Editing a nanobody against a YgjP-like protein

A leucine on an exposed helix marks this site, offering a greasy foothold among charged and polar neighbours. The target is a YgjP-like metallopeptidase domain-containing protein from Oscillatoriales, possibly just one domain of it, and the binder is a 121-residue nanobody.

Target sequence: MTTSKSPTDYQITIAQIPVQVIRKSIKNLHIGVYPPEGRVRVAAPLHFTDDNIRLAIISRLSWIKKHQAKFAAQPRQSPR

Starting nanobody: QVQLVESGGGLVQAGDSLRLSCAASGLTISDYAMGWFRQAPGREREFVASIYGGGIIDYGTDSVKGRFAISRDNAKNTMYLQMNSLKPEDTAVYYCAAVRPVGPDGFEAYWGQGTQVTVSS

Computed backbone of the complex, before any changes:
Amino acid sequence: MTTSKSPTDYQITIAQIPVQVIRKSIKNLHIGVYPPEGRVRVAAPLHFTDDNIRLAIISRLSWIKKHQAKFAAQPRQSPR
Amino acid sequence: QVQLVESGGGLVQAGDSLRLSCAASGLTISDYAMGWFRQAPGREREFVASIYGGGIIDYGTDSVKGRFAISRDNAKNTMYLQMNSLKPEDTAVYYCAAVRPVGPDGFEAYWGQGTQVTVSS
Repeated sequence: MTTSKSPTDYQITIAQIPVQVIRKSIKNLHIGVYPPEGRVRVAAPLHFTDDNIRLAIISRLSWIKKHQAKFAAQPRQSPR
Repeated sequence: QVQLVESGGGLVQAGDSLRLSCAASGLTISDYAMGWFRQAPGREREFVASIYGGGIIDYGTDSVKGRFAISRDNAKNTMYLQMNSLKPEDTAVYYCAAVRPVGPDGFEAYWGQGTQVTVSS
């Protein structure tokens, strides 16, 4: 599928977890896990390499998996 | 000074086995998430396996799972990757890494220099 993704908004897979990467003019990397499916997004400084992003995710894999499991256990609500 | 040194790579035939080692100095591997990555020519570096916490293990793809086994020996401060049923597609430079979180949004990481694994058909 041809997409409109750019070098600053793309997806990678780490430990079989799809991760959306958004590169921004920020100082620190941020990892978020979002309802309802536990989608993982990373906001990364512009100068971070893909390797740095992979390592950051690996360093927090336990936290990511815990939050994903929390969303999977919650009852689904109707989207608005 | 932190150093990670990979060893055990080489040239082998499809179907063979190899055991890679990652010897660490300047850090204690039980304090880190330890991982193996690989990079084939012209490709992005790929996650292979990690071991962290009280022995939590993750593998990068289903084709690696079942053929490769990551382990560590804390007394020797060494991580291993047992690679069985090797395929030409496994040809790459293999790197070990040691990673831990620092604060709420940072991390500390160290890489080895890599060891070449070449699998001929």

Residues are numbered sequentially along each chain, not by an antibody scheme. The leucine is target L55, initially covered by the nanobody's framework and CDR3 loop. All structures and binding effects here are inferred by computation, not observed. Each mutant is made from, and compared with, the best design so far, called the incumbent.

1. Q: What does F107Y do in CDR3? A: Computed binding is essentially unchanged. Binder F107 rests against target F48, N52, L55 and A56, while the tyrosine keeps only F48 and A56, and its hydroxyl finds no hydrogen-bond partner. Elsewhere, binder D58 loses its salt bridge to target K65 and some packing rearranges, with no net benefit. The starting design remains the incumbent.

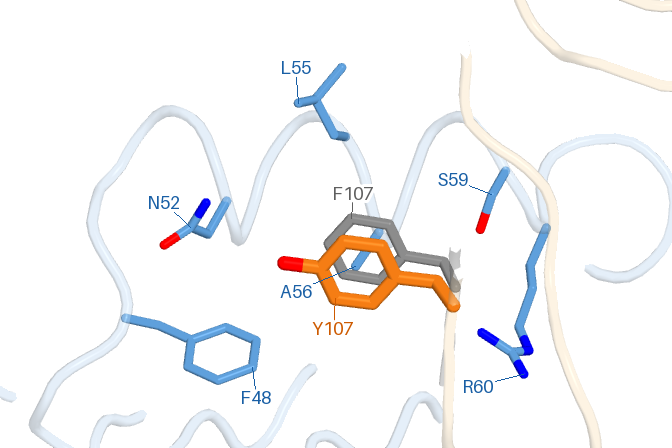
F107Y beside target F48, N52, L55 and A56, with the old side chain gray, the new one orange and target residues blue. The close-ups each come from a single predicted structure, whose polar contacts are dashed; the description keeps to bonds found in a majority of the models.

2. Q: How does P101A+D105G fare in the same loop? A: It is predicted to bind about as well as the incumbent. The alanine keeps the proline's contact with target R60 but lets go of S59, and the glycine only grazes target N28, where the aspartate packed. Binder P104 also loses a backbone hydrogen bond to R60. These contacts seem dispensable here, but the edits are not kept.

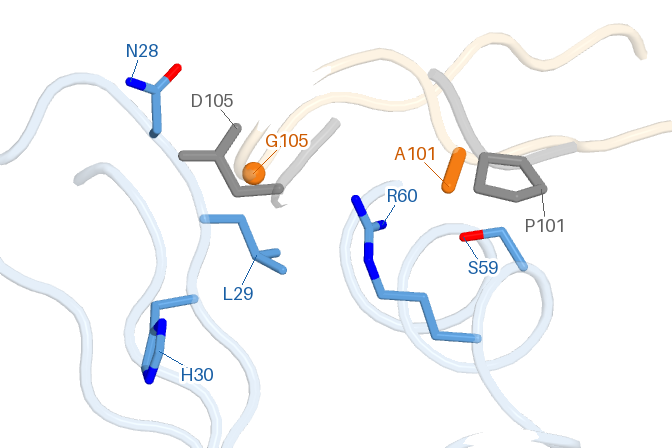
P101A+D105G near target N28, L29, S59 and R60.

3. Q: What about larger CDR3 side chains, as in P104L+D105Y? A: Computed binding holds level, so the incumbent stays. Binder residue 104 bonds to target R60 through its backbone, which leucine supplies as readily as proline. The tyrosine lies against target N28, just as the aspartate does.

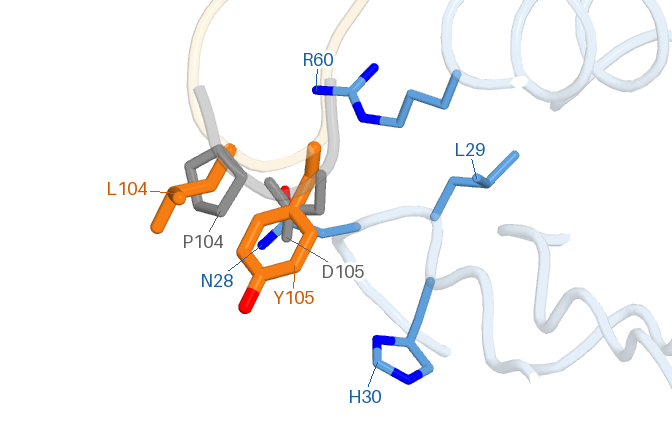
P104L+D105Y near target N28, L29, H30 and R60.

4. Q: What follows from Y59H+D105F, spanning CDR2 and CDR3? A: No real change in binding is predicted. Binder residue 59 only skims target A15 in either form. The phenylalanine adds target H30 to the contact with N28, while binder D62 loses its hydrogen bond to target Q16 and binder F37 leaves target I58. Gains and losses may cancel, and neither edit is kept.

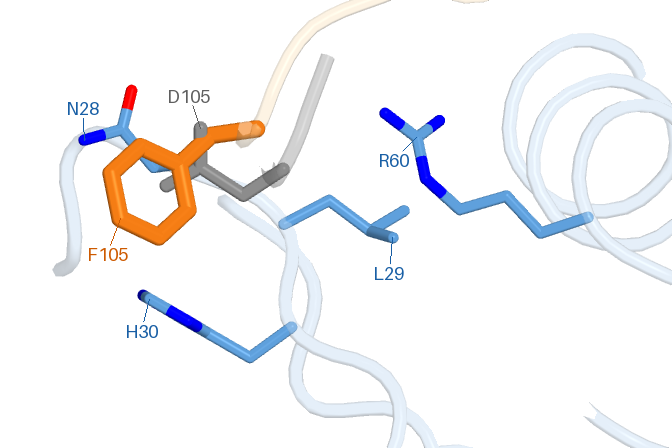
D105F with target N28, L29, H30 and R60.

5. Q: How does P101A+D105S compare? A: It is expected to be an equally strong binder, and the incumbent stands. The alanine again touches target R60 without reaching S59, and the short serine merely brushes target N28, L29 and R60. The aspartate's charge appears unnecessary.

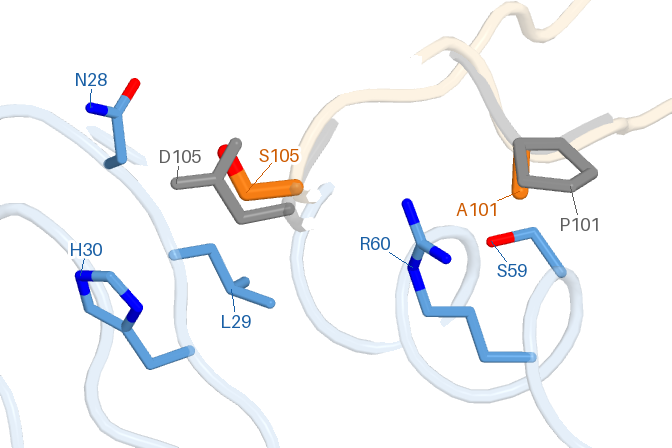
P101A+D105S near target N28, L29, S59 and R60.

6. Q: And the small polar pair P104S+D105T? A: Computed binding again barely moves. Serine preserves the backbone hydrogen bond to target R60, and threonine spreads over target N28, L29 and H30. This part of CDR3 seems to accept many side chains without rewarding them, and the start remains the incumbent.

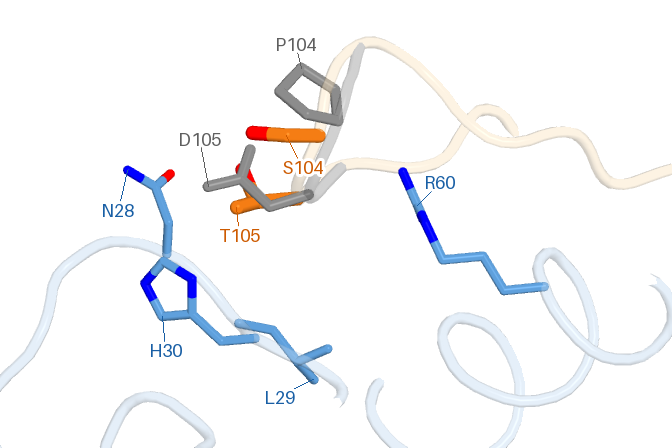
P104S+D105T near target N28, L29, H30 and R60.

7. Q: What happens when two CDR3 valines change, in V99N+V102N? A: The mutant is predicted to bind more weakly and is dropped. Binder V99 sits on target L55 and S59, whereas V102 hardly reaches target R60. The mutant cannot be placed reliably, so its contacts are unknown. A polar amide against leucine is the likelier problem, though the edits are not separated.

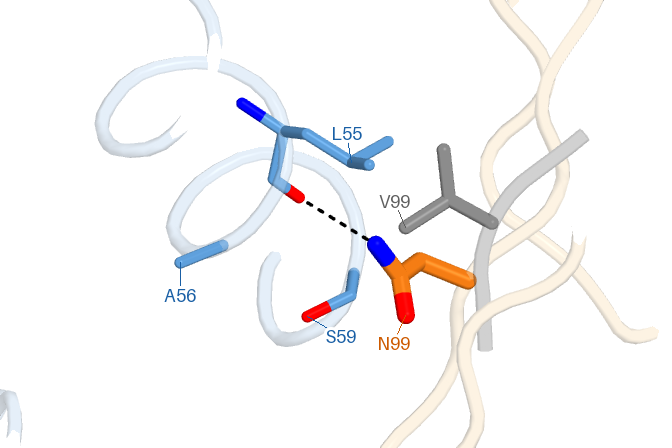
V99N with target L55, A56 and S59.

8. Q: What does A109I do near the end of CDR3? A: It is predicted to boost binding greatly. The alanine touches only target L55, while isoleucine also reaches target N52, plausibly filling space along the helix with its larger nonpolar side chain. The framework resettles too: binder F37 and F47 leave target I58 and pick up D51 and R54, respectively. Binder D58 gains a hydrogen bond to the backbone of target A15. This mutant becomes the incumbent.

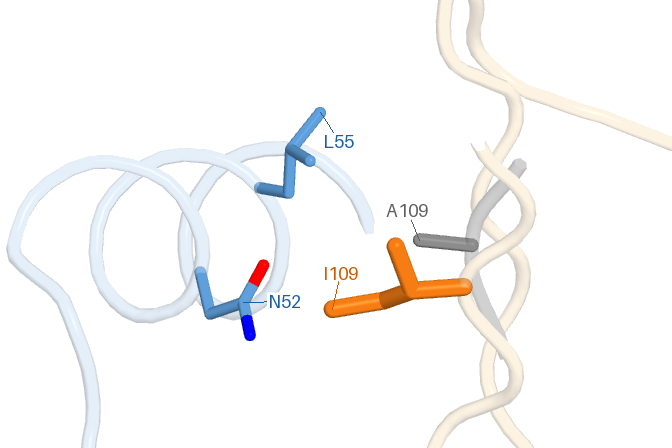
A109I with target N52 and L55.

9. Q: How does Y52D+V99F, in CDR2 and CDR3, turn out? A: It is expected to be a far weaker binder and is set aside. In the incumbent, binder Y52 leans on target I58 and L61, and V99 on target L55 and S59. No dependable arrangement emerges for the mutant. A charge near nonpolar residues, a ring too large for the valine's place, or both could be responsible.

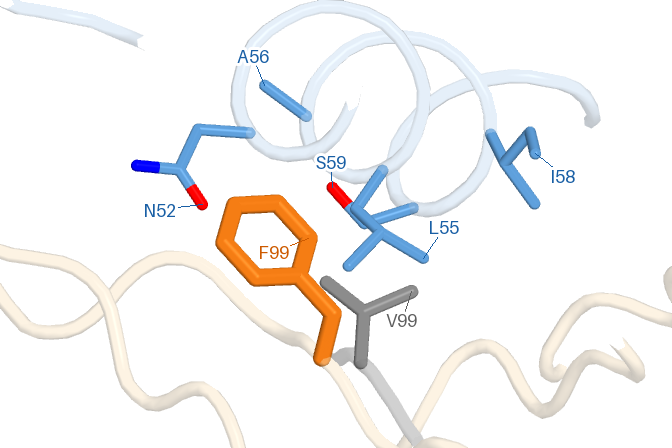
V99F with target N52, L55, A56, I58 and S59.

10. Q: What does Y52W do alone? A: Computed binding goes down. The tyrosine's packing against target I58 and L61 gives way to glancing contact with I58, S59 and S62. The broader tryptophan apparently cannot settle against this stretch of helix, so the incumbent keeps its tyrosine.

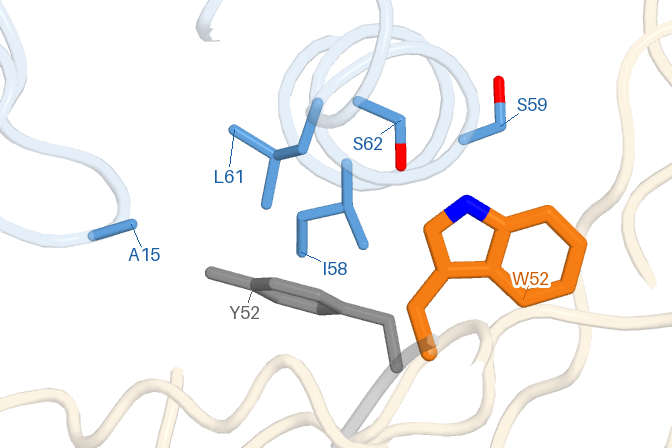
Y52W with target I58, S59, L61 and S62.

11. Q: What comes of adding one carbon, with V99I? A: The mutant is predicted to bind far worse and is discarded. Isoleucine retains the valine's contacts with target L55 and S59 and adds A56, while binder I109 comes off L55. Crowding is a reasonable guess, but the contacts do not explain so large a drop.

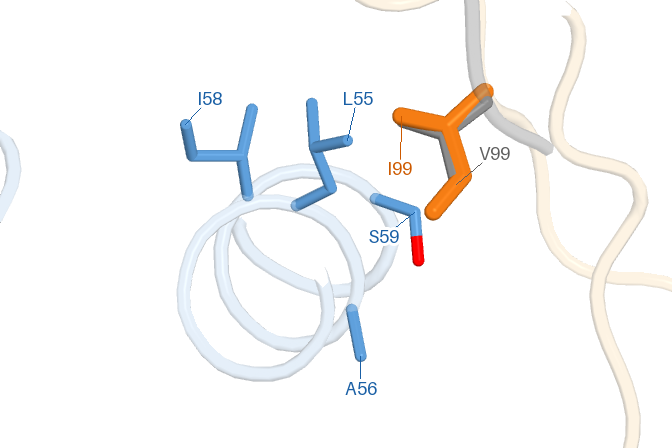
V99I with target L55, A56, I58 and S59.

12. Q: What does a positive charge in CDR3 do, with V102R? A: Computed binding stays about where it is, and the edit is not kept. Like the valine, the arginine scarcely meets target R60. The position probably faces solvent, which also points to V99N as the cause in mutant 7.

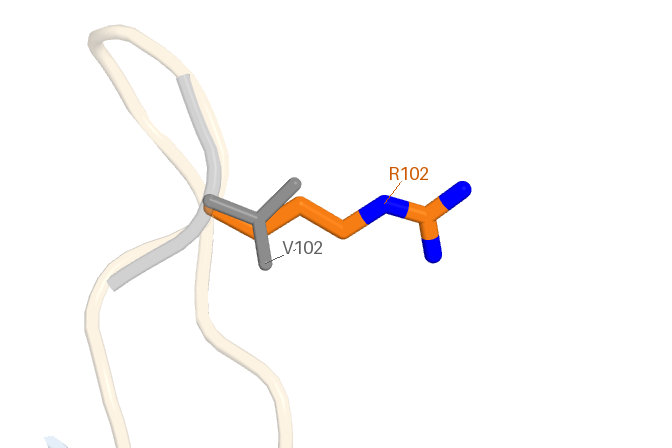
V102R, with no target residue close enough to be drawn.

13. Q: How does D58E+G106R, in CDR2 and CDR3, perform? A: It is predicted to diminish binding. The longer glutamate forms a salt bridge with target K65 but gives up the aspartate's hydrogen bond to the backbone of target A15. The arginine loses the glycine's backbone bond to target R60 and only grazes N28. Either edit could be responsible, and new contacts from binder D105 to target L29 and H30 do not compensate. The incumbent stays.

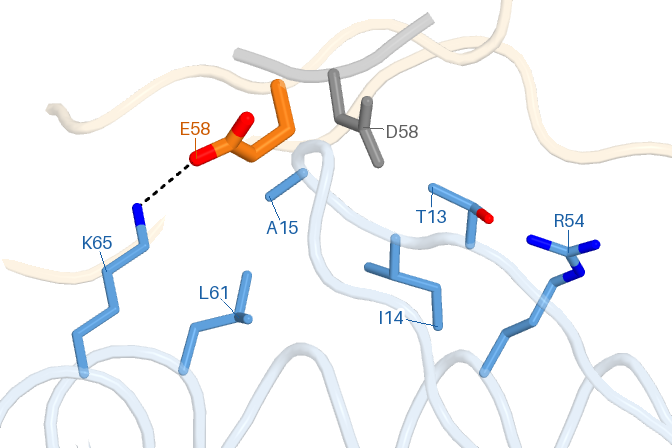
D58E with target A15, R54, L61 and K65.

14. Q: What is the effect of G106Q+F107Y in CDR3? A: This mutant is predicted to bind more tightly and becomes the incumbent. Glutamine also forfeits the glycine's bond to target R60, and sits loosely near N28. Residue 107, however, trades target F48 for L29 and R60, keeps A56, and hydrogen-bonds to R60. Binder A33 and S50 gain target I58, and binder I56 gains target L61, although binder I109 leaves target L55. F107Y alone was neutral in the starting design, so its new seat may depend on Q106, I109 or both.

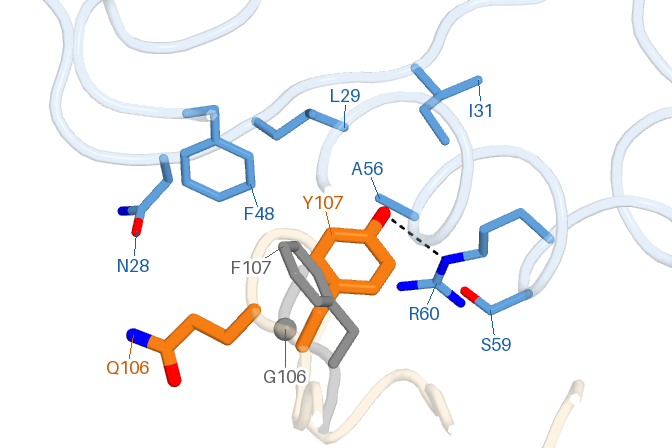
G106Q+F107Y with target N28, L29, F48, A56 and R60.

15. Q: What about aromatic edits in CDR2 and CDR3, Y52W+P101F? A: Computed binding goes down sharply, and both are dropped. Binder Y52 now packs against target S59 and bonds to its backbone, whereas tryptophan again makes only marginal contact. Phenylalanine keeps the proline's contact with target R60 but not S59, and binder G103 and Y107 lose their hydrogen bonds to R60. The tryptophan echoes mutant 10, and P101F may add to the cost.

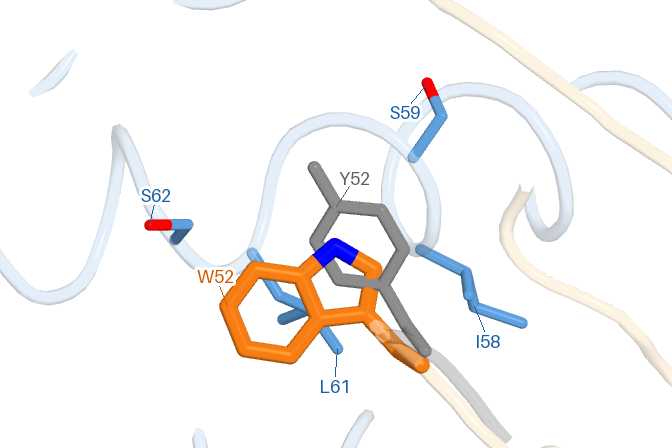
Y52W beside target I58, S59, L61 and S62.

16. Q: How does Y52N+D105G, shrinking both side chains, fare? A: It is predicted to bind better and takes over as incumbent. The asparagine swaps the tyrosine's hold on target S59 for a hydrogen bond to S62, a natural partner for a small amide. The glycine gives up the aspartate's packing and its bond to target H30, but forms a backbone-to-backbone hydrogen bond with target L29, perhaps helped by its flexibility. Binder G103 and Y107 lose their bonds to target R60, so these appear expendable. Neither edit is tested alone.

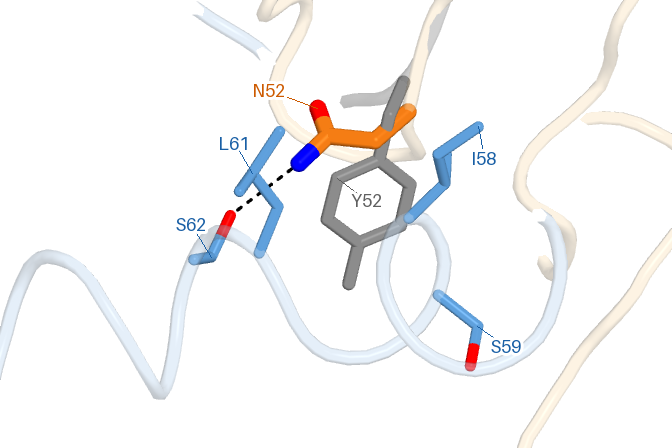
Y52N with target I58, S59, L61 and S62.

17. Q: What does S50I+A97W do at the bases of CDR2 and CDR3? A: The mutant is expected to be a weaker binder. Isoleucine touches target I58 as the serine does, and tryptophan extends the alanine's contact with target L55 to I58. The whole nanobody shifts, with binder A33 leaving target I58, F37 leaving target D51 and F47 leaving target R54. The added bulk probably pushes it out of position, and the incumbent is retained.

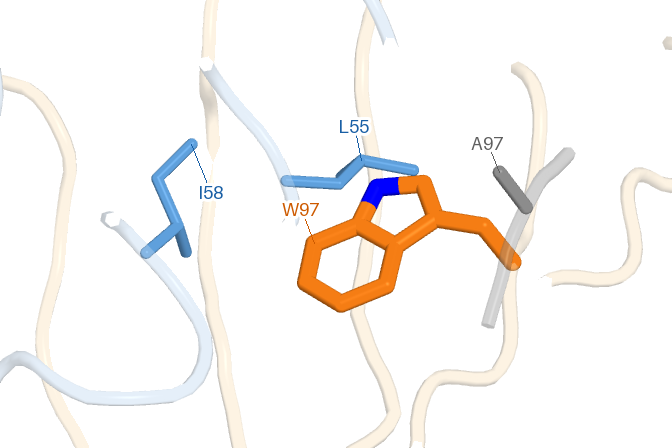
A97W with target L55 and I58.

The best design overall is mutant 16, carrying Y52N+D105G+G106Q+F107Y+A109I. It is predicted to bind far more tightly than the start, and its interface is modelled with confidence.

Final nanobody: QVQLVESGGGLVQAGDSLRLSCAASGLTISDYAMGWFRQAPGREREFVASINGGGIIDYGTDSVKGRFAISRDNAKNTMYLQMNSLKPEDTAVYYCAAVRPVGPGQYEIYWGQGTQVTVSS

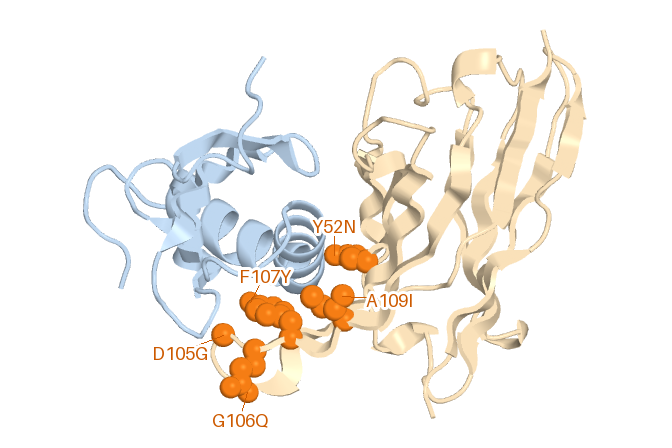
The final complex, with the target pale blue, the binder pale orange and side chains that differ from the start as orange spheres.

What does this target want? The predictions favor closely fitted nonpolar cover for the helix around target L55 and I58, supplied by binder A33, F37, F47, A97, V99 and W111. They favor valine at binder position 99 and isoleucine at 109, against target N52, the only edit to give a large predicted gain alone.

Around that core, they favor short polar partners and backbone pairing: binder N52 with target S62, binder D58 with the backbone of target A15, and binder G105 with that of target L29. Binder R45 supplies a salt bridge to target D51. Binder Y107, introduced with Q106, lies across target L29, A56 and R60. Binder positions 102 and 104 appear tolerant.

The predictions argue against tryptophan at binder position 52, larger or polar replacements for V99, added bulk at 50 and 97 together, and D58E combined with G106R. On this surface, fit seems to matter more than extra contact.